Q: What are the two sequences?

A: The target is a radical SAM C-terminal extension domain-containing protein from Draconibacterium halophilum: MDAINATAKRGIYTGAHLILGLPGESRETILAHADKMNELPITALKLHQLQLVKGTIMAKQMKTNPEWFQFYTADEYIDLTVDFIERLSPDIAIERFVSQSPKDLLISPDWGLKNFEFVAKVEKRLEERGTWQGKLRAKNE

The starting binder is an antibody Fv: VH: EVQLVESGGGLVQPGGSLRLSCAASEFNIRYVAVSWVRQAPGKGLEWVSVIVLLGQTRYADSVKGRFTISRDSSKNTLYLQMNSLRAEDTAVYYCARYDDDDDREYWGQGTLVTVSS VL: DIQMTQPPSPLFASVGDRVTITCRASQSIINIYAWYQQKPGKAPKLLIYKASTLDSGVPSRFSGSGSETEFTLTISSLQPDDFATYYCQQNGGGIWTFGQGTKVEIK

Computed backbone of the complex, before any changes:
């Protein structure tokens, strides 16, 4: 499925929302979304993780077929986010890395992190790895 | 309780400079997007600038090249350096953030900048 | 840049009226519209975000609707506390854009 398709309109959008890690997406596919974002005339991007919420059909499917669903640990998602950022044009401002659902409704993932705490961990990981936004982007001009 | 407190406004002549400050409490200004928004007397709200998660900045066309947004993590403070001021820059300047965790906007009380000969 | 256009001020109304304010964007935008209320001497207060979601504590007489380029704030039965200026806003693209404001005044 294509979270990117919602953002692919004719250059009339200035921002986009993207879920990193829909069910069935490989790491390679997730990271390729950065190349697609770089081709769009967008100036900002809001990222968020796949979330299971009580009362949804997906939540029922998780109960009966938990093997269909794999969620990242916080550490894994931080690495995925850094890998994605490395490929994303520095001209695209990242406004959000993760979203929140009400705690009493959220099934997974529950990392126990506020959004700002996640941002701090991503920034630390960028420093630890000696990397930055756009370091590895494909230069297709 | 999240608070944003602006300061540094005042009377300044055209062509002058002024630096506004926005002191934040109960959150770390380094890790959230924070904006400046202004309101000229009797006029509407006008977005001025934002600094986002990895330090990227954006500016309204009316202020590009004259204003610079920045932050100092050690003081937990957002700044707006305003140069080459014009009469049309006269406004109350607010700092503001949108908190995706709480789905709430937080605004300061504003600081008045008057640009007049 | 995206431009946001509202009806000019003032919009005259009486207590009990149904009031609508329509905001038009110069470009089509996905789900990033908000509505603010502002009273003199106070900072703006968020009413509605994502076009139709009420902020916590906002009375149910306020509602939002619309999509793409046209968004509407509705007050189903105007109360004395609702005389104020209303701004639409989009916050995508790293740029916040406000409409020019519509002041609702007593008729």
């Amino acid at each position: 499925m294509d979270a990117i398709n919602a953002t692919a309109k004719r250059g009339i959008y200035t921002g986009a929302h993207l879920i990193l890690g829909l069910p069935g997406e490989s790491r390679e596919t997730i990271l390729a979304h950065a190349d697609k974002m770089n081709e769009l005339p967008i100036t900002a991007l809001k990222l968020h993780q796949l979330q299971l919420v009580k009362g949804t059909i997906m939540a029922k499917q998780m109960k009966t077929n938990p093997e269909w669903f794999q969620f990242y640990t916080a550490d894994e998602y931080i690495d995925l986010t850094v890998d994605f950022i490395e490929r994303l044009s520095p001209d695209i401002a990242i406004e959000r890395f993760v979203s929140q659902s009400p705690k009493d409704l959220l099934i997974s993932p529950d990392w126990g992190l506020k959004n700002f705490e996640f941002v701090a961990k991503v920034e630390k990981r960028l420093e630890e790895r000696g990397t930055w936004q756009g370091k590895l982007r494909a230069k297709n001009e | 309780e999240v608070q944003l407190v602006e300061s540094g406004g005042g009377l300044v002549q055209p062509g002058g400079s002024l630096r506004l400050s926005c002191a934040a409490s109960e959150f770390n200004i380094r890790y959230v997007a924070v904006s400046w928004v202004r309101q000229a007397p009797g006029k509407g709200l006008e977005w001025v600038s934002v600094i986002v998660l990895l330090g990227q900045t954006r500016y309204a066309d009316s202020v590009k090249g004259r204003f610079t947004i920045s932050r100092d993590s050690s003081k937990n403070t957002l700044y707006l350096q305003m140069n080459s001021l014009r009469a049309e820059d006269t406004a109350v300047y607010y700092c503001a953030r949108y908190d995706d965790d709480d789905d709430r906007e937080y605004w300061g009380q504003g600081t008045l900048v008057t640009v007049s000969s | 840049d995206i431009q946001m256009t509202q009806p000019p001020s003032p919009l005259f109304a009486s207590v009990g009226d149904r009031v609508t304010i329509t905001c038009r964007a110069s470009q089509s935008i996905i789900n990033i519209y908000a509505w603010y209320q502002q009273k003199p001497g106070k900072a703006p207060k968020l009413l509605i975000y994502k076009a139709s979601t009420l902020d916590s504590g906002v009375p149910s007489r306020f509602s939002g609707s619309g999509s793409e380029t046209e968004f509407t704030l509705t007050i189903s039965s105007l109360q004395p506390d609702d005389f104020a200026t209303y701004y639409c806003q989009q916050n995508g693209g790293g740029i916040w854009t406000f409409g020019q404001g519509t002041k609702v005044e007593i008729k």

Numbering runs sequentially along each chain, and residues not marked heavy-chain or light-chain are the target's. All structures and binding effects here are predictions, not measurements, and may be mistaken.

Q: Where does the antibody sit?

A: Heavy-chain CDR-H1 lies against a helix bearing Phe116, Val119 and Glu123. CDR-H2 covers the loop from Asp91 to Phe97, CDR-H3 reaches Arg96 and Asn115, and light-chain CDR-L3 meets Thr43 and Glu95.

Q: What does replacing heavy-chain arginine 58 to glutamate do?

A: This CDR-H2 arginine hydrogen-bonds to the backbones of Thr43 and Asp91. The replacement is predicted to diminish binding. Glutamate only grazes those residues, probably because it is shorter and cannot donate hydrogen bonds to backbone carbonyls.

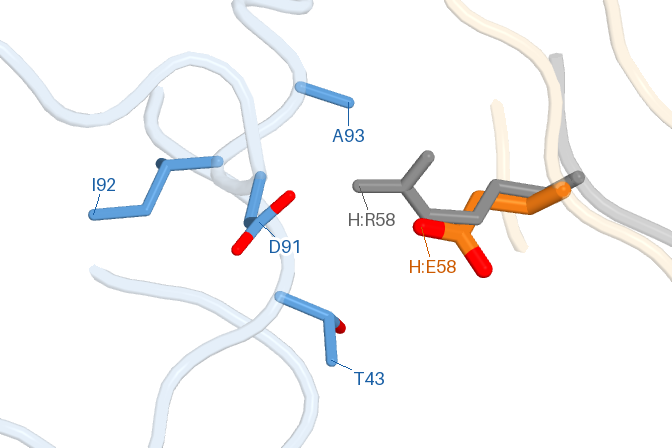
Heavy-chain arginine 58 to glutamate beside Thr43 and Asp91, with the old side chain gray, the new one orange and target residues blue. Throughout, dashed lines are the polar contacts of just the one model drawn; only those that persist from model to model count as bonds in the text.

Q: How about heavy-chain aspartate 100 to glycine with light-chain glycine 93 to alanine?

A: The CDR-H3 aspartate rests against Arg96, and the CDR-L3 glycine makes a backbone hydrogen bond to Thr43. The pair is predicted to boost binding and becomes the best design so far. Heavy-chain Gly100 bonds through its backbone to Asn115, while light-chain Ala93 has no stable contact. Heavy-chain Asp103 gains a salt bridge with Arg96, and heavy-chain Asp101 a hydrogen bond to Gln100. Glycine may let CDR-H3 settle differently, but neither replacement can be credited alone.

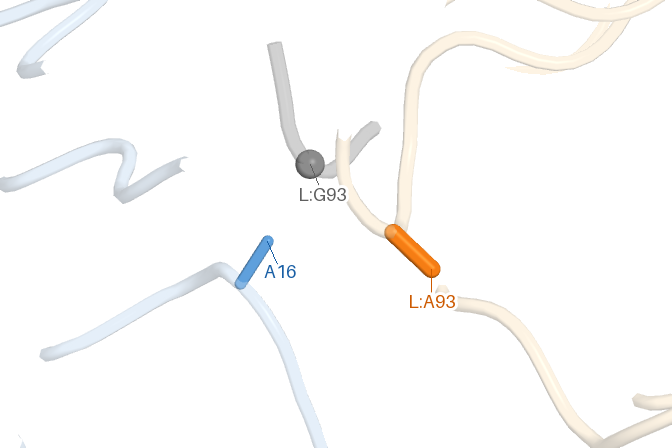
Light-chain glycine 93 to alanine near Ala16.

Q: And light-chain isoleucine 32 to leucine with asparagine 91 to tryptophan?

A: The CDR-L1 isoleucine touches His17 and Lys46, and the CDR-L3 asparagine makes a backbone hydrogen bond to Lys46. This candidate comes out behind in the prediction. Leucine loses steady contact, and tryptophan leans on Lys46 without the bond. Heavy-chain Tyr98 also leaves that lysine, so the bulky ring may crowd the spot.

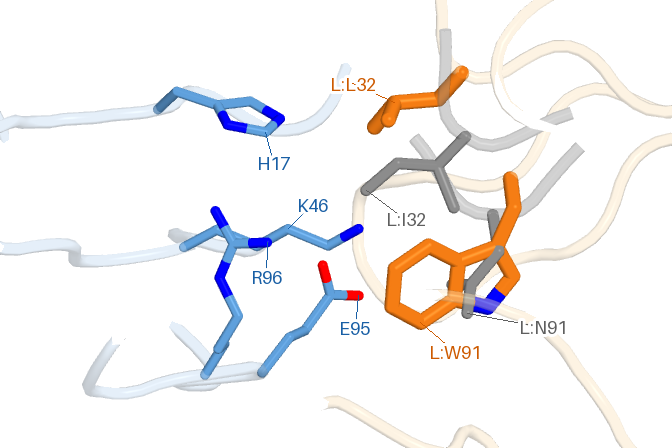
Light-chain isoleucine 32 to leucine and asparagine 91 to tryptophan near His17 and Lys46.

Q: What happens with light-chain glycine 92 to leucine?

A: This CDR-L3 glycine has no lasting target contact. The result is a large predicted loss. Leucine finds no partner either, and although light-chain Gly94 bonds to Glu95, the hydrogen bonds from light-chain Asn91 to Lys46 and heavy-chain Asp101 to Gln100 disappear. A greasy side chain with nothing to cover may unsettle the loops.

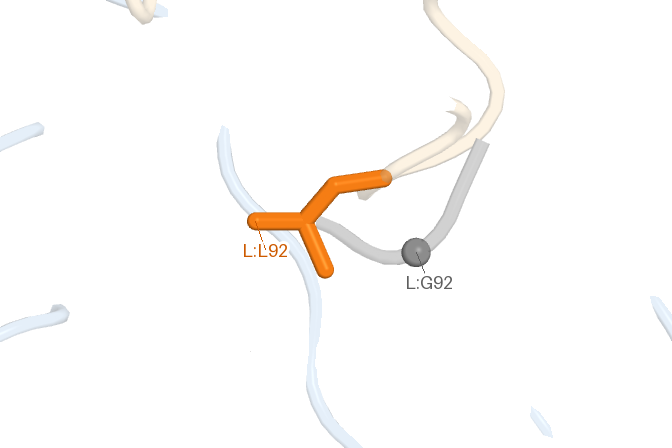
Light-chain glycine 92 to leucine, with no target residue close enough to draw.

Q: What about heavy-chain aspartate 101 to glutamate with aspartate 103 to asparagine?

A: In CDR-H3, the first contacts Gln100, Lys114 and Asn115, and the second forms the Arg96 salt bridge. The candidate is predicted to bind worse. Glutamate moves from Lys114 and Asn115 to the stretch from Ser99 to Ser101, while neutral asparagine lets go of Arg96. Either the extra length or the lost charge could be responsible.

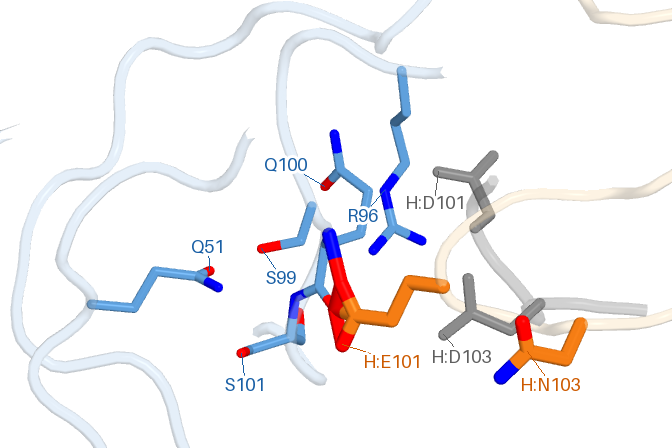
Heavy-chain aspartate 101 to glutamate and aspartate 103 to asparagine near Arg96, Ser99, Gln100 and Ser101.

Q: How does light-chain glycine 94 to tryptophan fare?

A: The CDR-L3 glycine only brushes Ala44 and Glu95. The replacement is predicted to be tolerated, without advantage, and is not kept. Tryptophan lies against Glu95 and bonds to it through the backbone, but heavy-chain Leu53 loses Ile94 and Arg96, and heavy-chain Leu54 loses Leu126. The gains and losses seem to cancel.

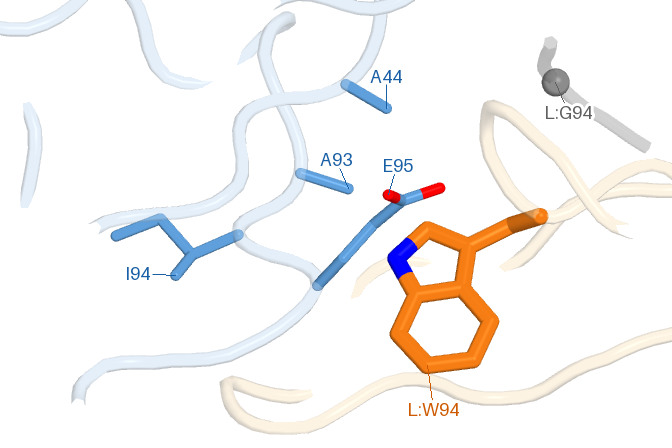
Light-chain glycine 94 to tryptophan near Ala44 and Glu95.

Q: And heavy-chain tyrosine 31 to glutamate?

A: This CDR-H1 ring spreads across Phe116, Val119, Ala120 and Glu123. Swapping it is predicted to be damaging. Glutamate keeps only Phe116, and the antibody shifts on the target. A smaller, charged side chain probably covers this mostly nonpolar helix face poorly.

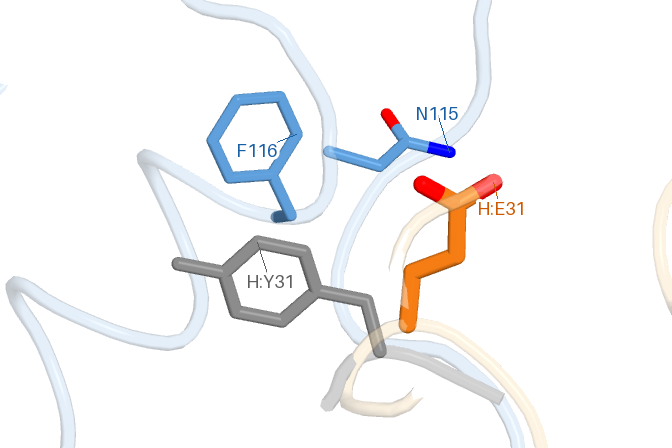
Heavy-chain tyrosine 31 to glutamate near Asn115 and Phe116.

Q: What of heavy-chain tyrosine 31 to serine with leucine 53 to threonine?

A: The tyrosine covers that helix, while the CDR-H2 leucine touches Val119 and the stretch from Ile94 to Phe97. The pair comes out far behind in the prediction. Serine reaches only Phe116. Threonine keeps Phe97 and bonds to the Ile94 backbone, but neither touches Val119. Shortening both likely leaves too much nonpolar surface bare.

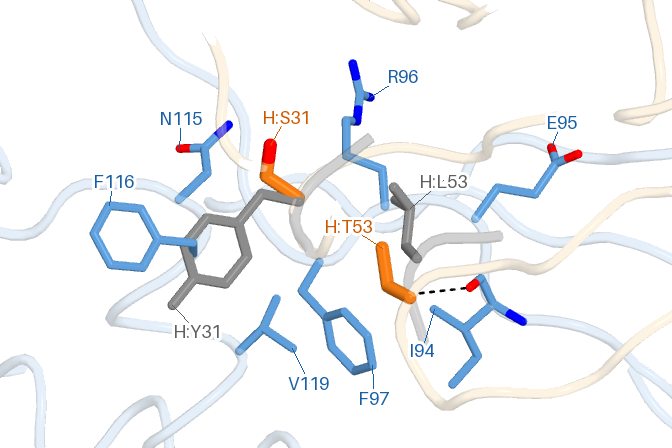
Heavy-chain tyrosine 31 to serine and leucine 53 to threonine near Ile94, Phe97, Phe116 and Val119.

Q: How about heavy-chain leucine 53 to aspartate with leucine 54 to valine?

A: These CDR-H2 neighbors share Phe97, and the second also reaches Ile85 and Leu126. The candidate is predicted to bind far worse. No reliable pose emerges, so its contacts cannot be read. Plausibly both side chains are too short for this hydrophobic patch.

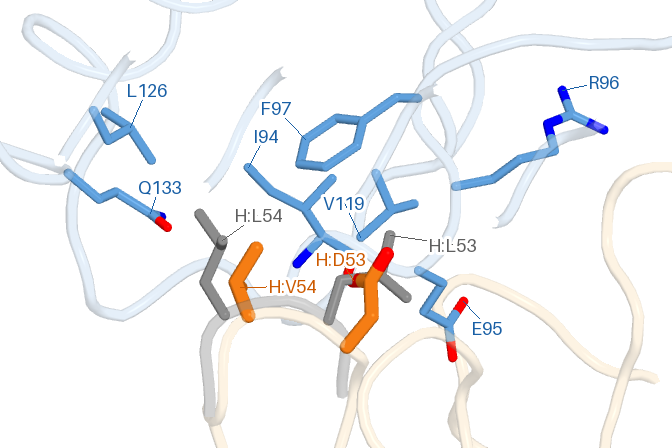
Heavy-chain leucine 53 to aspartate and leucine 54 to valine near Phe97, Val119 and Leu126.

Q: What does heavy-chain valine 52 to phenylalanine do?

A: This CDR-H2 valine touches just Ala93. The replacement is a predicted gain and joins the best design so far. The ring keeps Ala93 and extends to Glu95. Heavy-chain Arg58 and Tyr59 engage Tyr13, and light-chain Gly94 bonds to Glu95, though some contacts, including heavy-chain Asp101 with Gln100, are lost. The larger side chain likely fills spare room over the target loop.

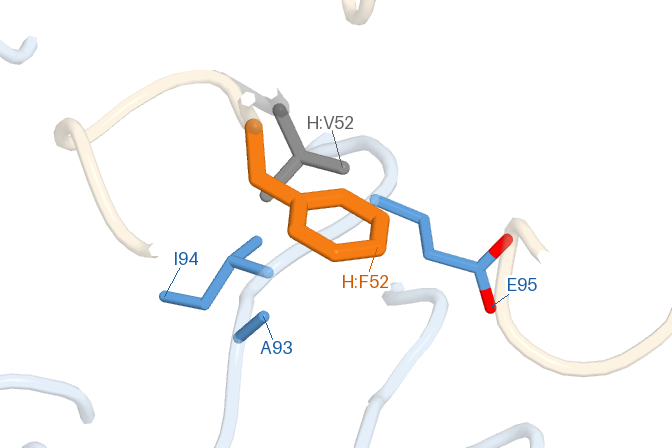
Heavy-chain valine 52 to phenylalanine beside Ala93, Ile94 and Glu95.

Q: And light-chain isoleucine 29 to valine?

A: This CDR-L1 isoleucine makes no regular contact with the target. Predicted binding is about unchanged, so isoleucine stays. Valine also lacks a partner, which probably explains the indifference, although the salt bridge from heavy-chain Asp103 to Arg96 drops out.

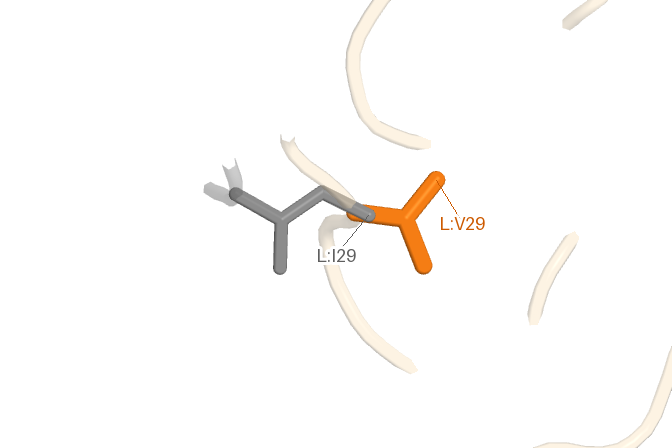
Light-chain isoleucine 29 to valine, with no target residue close enough to draw.

Q: What happens with light-chain glycine 92 to glutamate?

A: The glycine still has no steady partner. This replacement is predicted to be advantageous and is carried forward. Glutamate hydrogen-bonds to the backbone of Gly15. Leucine's side chain cannot make such a bond, which suggests that polarity matters here more than small size.

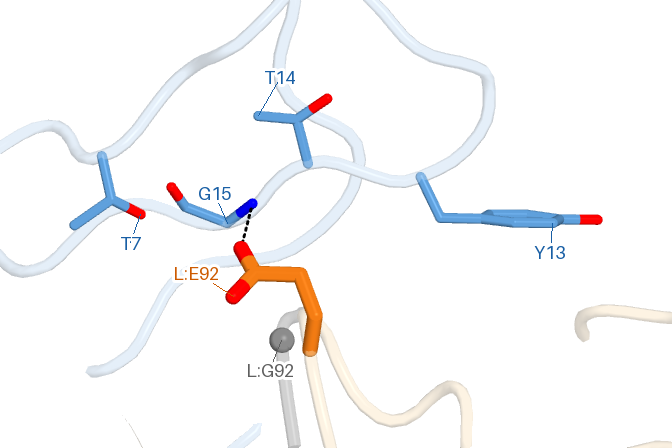
Light-chain glycine 92 to glutamate near Tyr13, Thr14 and Gly15.

Q: How about heavy-chain leucine 53 to glutamate with light-chain glutamate 92 to histidine?

A: The leucine touches Glu95, Arg96, Phe97 and Val119, and the glutamate holds the Gly15 bond. The pair comes out level in the prediction and is not adopted. Heavy-chain Glu53 keeps all but Arg96, while light-chain His92 merely skims Tyr13 to Gly15. Glutamate's longer stem may stand in for leucine where threonine and aspartate fall short, though each comes with a second replacement.

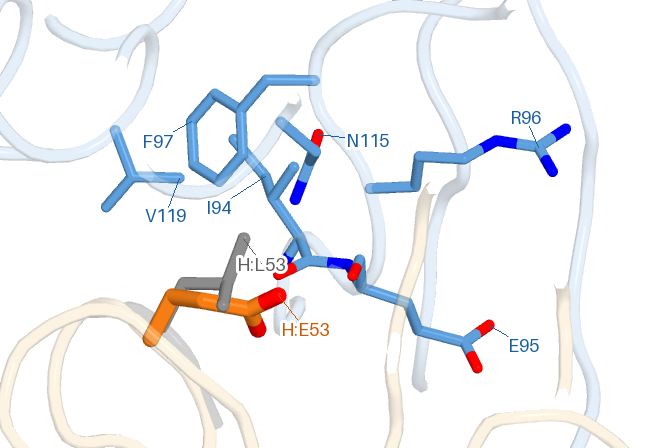
Heavy-chain leucine 53 to glutamate near Glu95, Phe97 and Val119.

Q: What about light-chain isoleucine 32 to glutamate?

A: In the best design so far, this isoleucine no longer holds a steady contact. The replacement is predicted to be neutral and is set aside. Glutamate forms a salt bridge with Lys46, but the attraction may only repay the cost of shedding water.

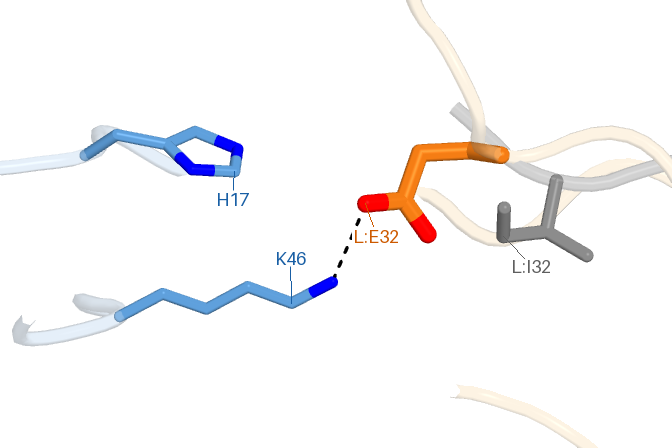
Light-chain isoleucine 32 to glutamate near His17 and Lys46.

Q: And light-chain isoleucine 29 to valine, now with light-chain Glu92 present?

A: The isoleucine remains without a stable partner. Again the prediction shows little change, and valine is not kept. It barely reaches Thr7 and Lys9. Heavy-chain Lys64 gains a bond to Tyr13, while heavy-chain Gly100 and Asp103 lose their links to Asn115 and Arg96, perhaps offsetting it.

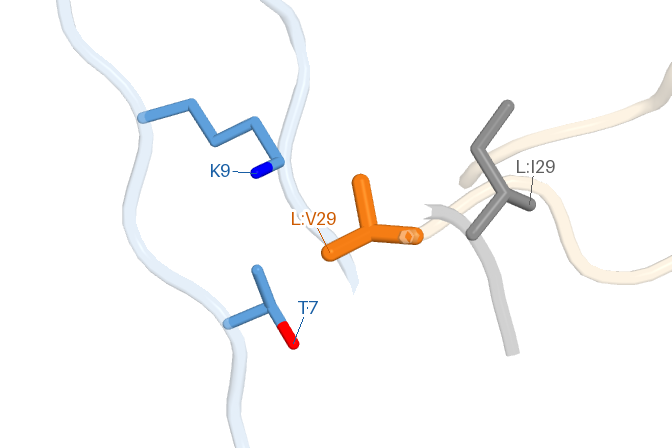
Light-chain isoleucine 29 to valine near Thr7 and Lys9.

Q: Which design is best overall?

A: It combines heavy-chain valine 52 to phenylalanine and aspartate 100 to glycine with light-chain glycine 92 to glutamate and glycine 93 to alanine. It is predicted to bind far better than the start, with a confidently modelled interface: VH: EVQLVESGGGLVQPGGSLRLSCAASEFNIRYVAVSWVRQAPGKGLEWVSVIFLLGQTRYADSVKGRFTISRDSSKNTLYLQMNSLRAEDTAVYYCARYDGDDDREYWGQGTLVTVSS VL: DIQMTQPPSPLFASVGDRVTITCRASQSIINIYAWYQQKPGKAPKLLIYKASTLDSGVPSRFSGSGSETEFTLTISSLQPDDFATYYCQQNEAGIWTFGQGTKVEIK

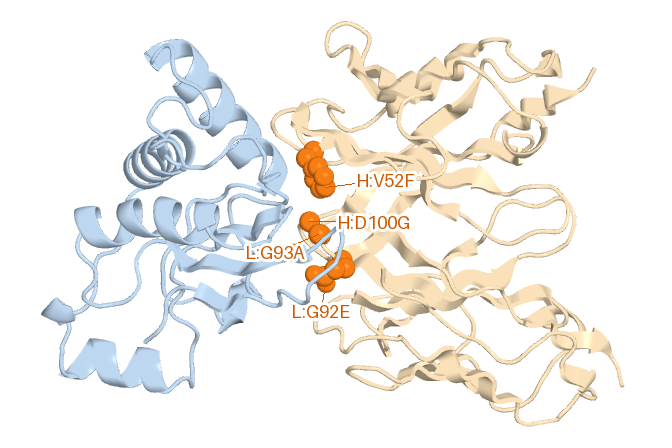
The whole final complex, with the target pale blue, the binder pale orange and side chains that differ from the start as orange spheres.

Q: What does this target want from a binder?

A: The predictions favor broad coverage of its nonpolar surface: an aromatic heavy-chain Tyr31 on the Phe116 helix, an aromatic heavy-chain Phe52 over Ala93 and Glu95, and side chains with leucine's reach at heavy-chain 53 and 54 around Phe97.

Around that core, they favor polar partners: heavy-chain Arg58 for the Thr43 and Asp91 backbones, light-chain Glu92 for the Gly15 backbone, and heavy-chain Asp101 and Asp103 for Asn115 and Arg96. Heavy-chain Gly100 and light-chain Ala93 are favored as a pair.

New contacts from light-chain Trp94 or Glu32 bring no predicted benefit. The predictions advise against reversing the charge at heavy-chain 58, shrinking heavy-chain 31, shortening heavy-chain 53 and 54 together, placing leucine at light-chain 92, or combining light-chain Leu32 with Trp91.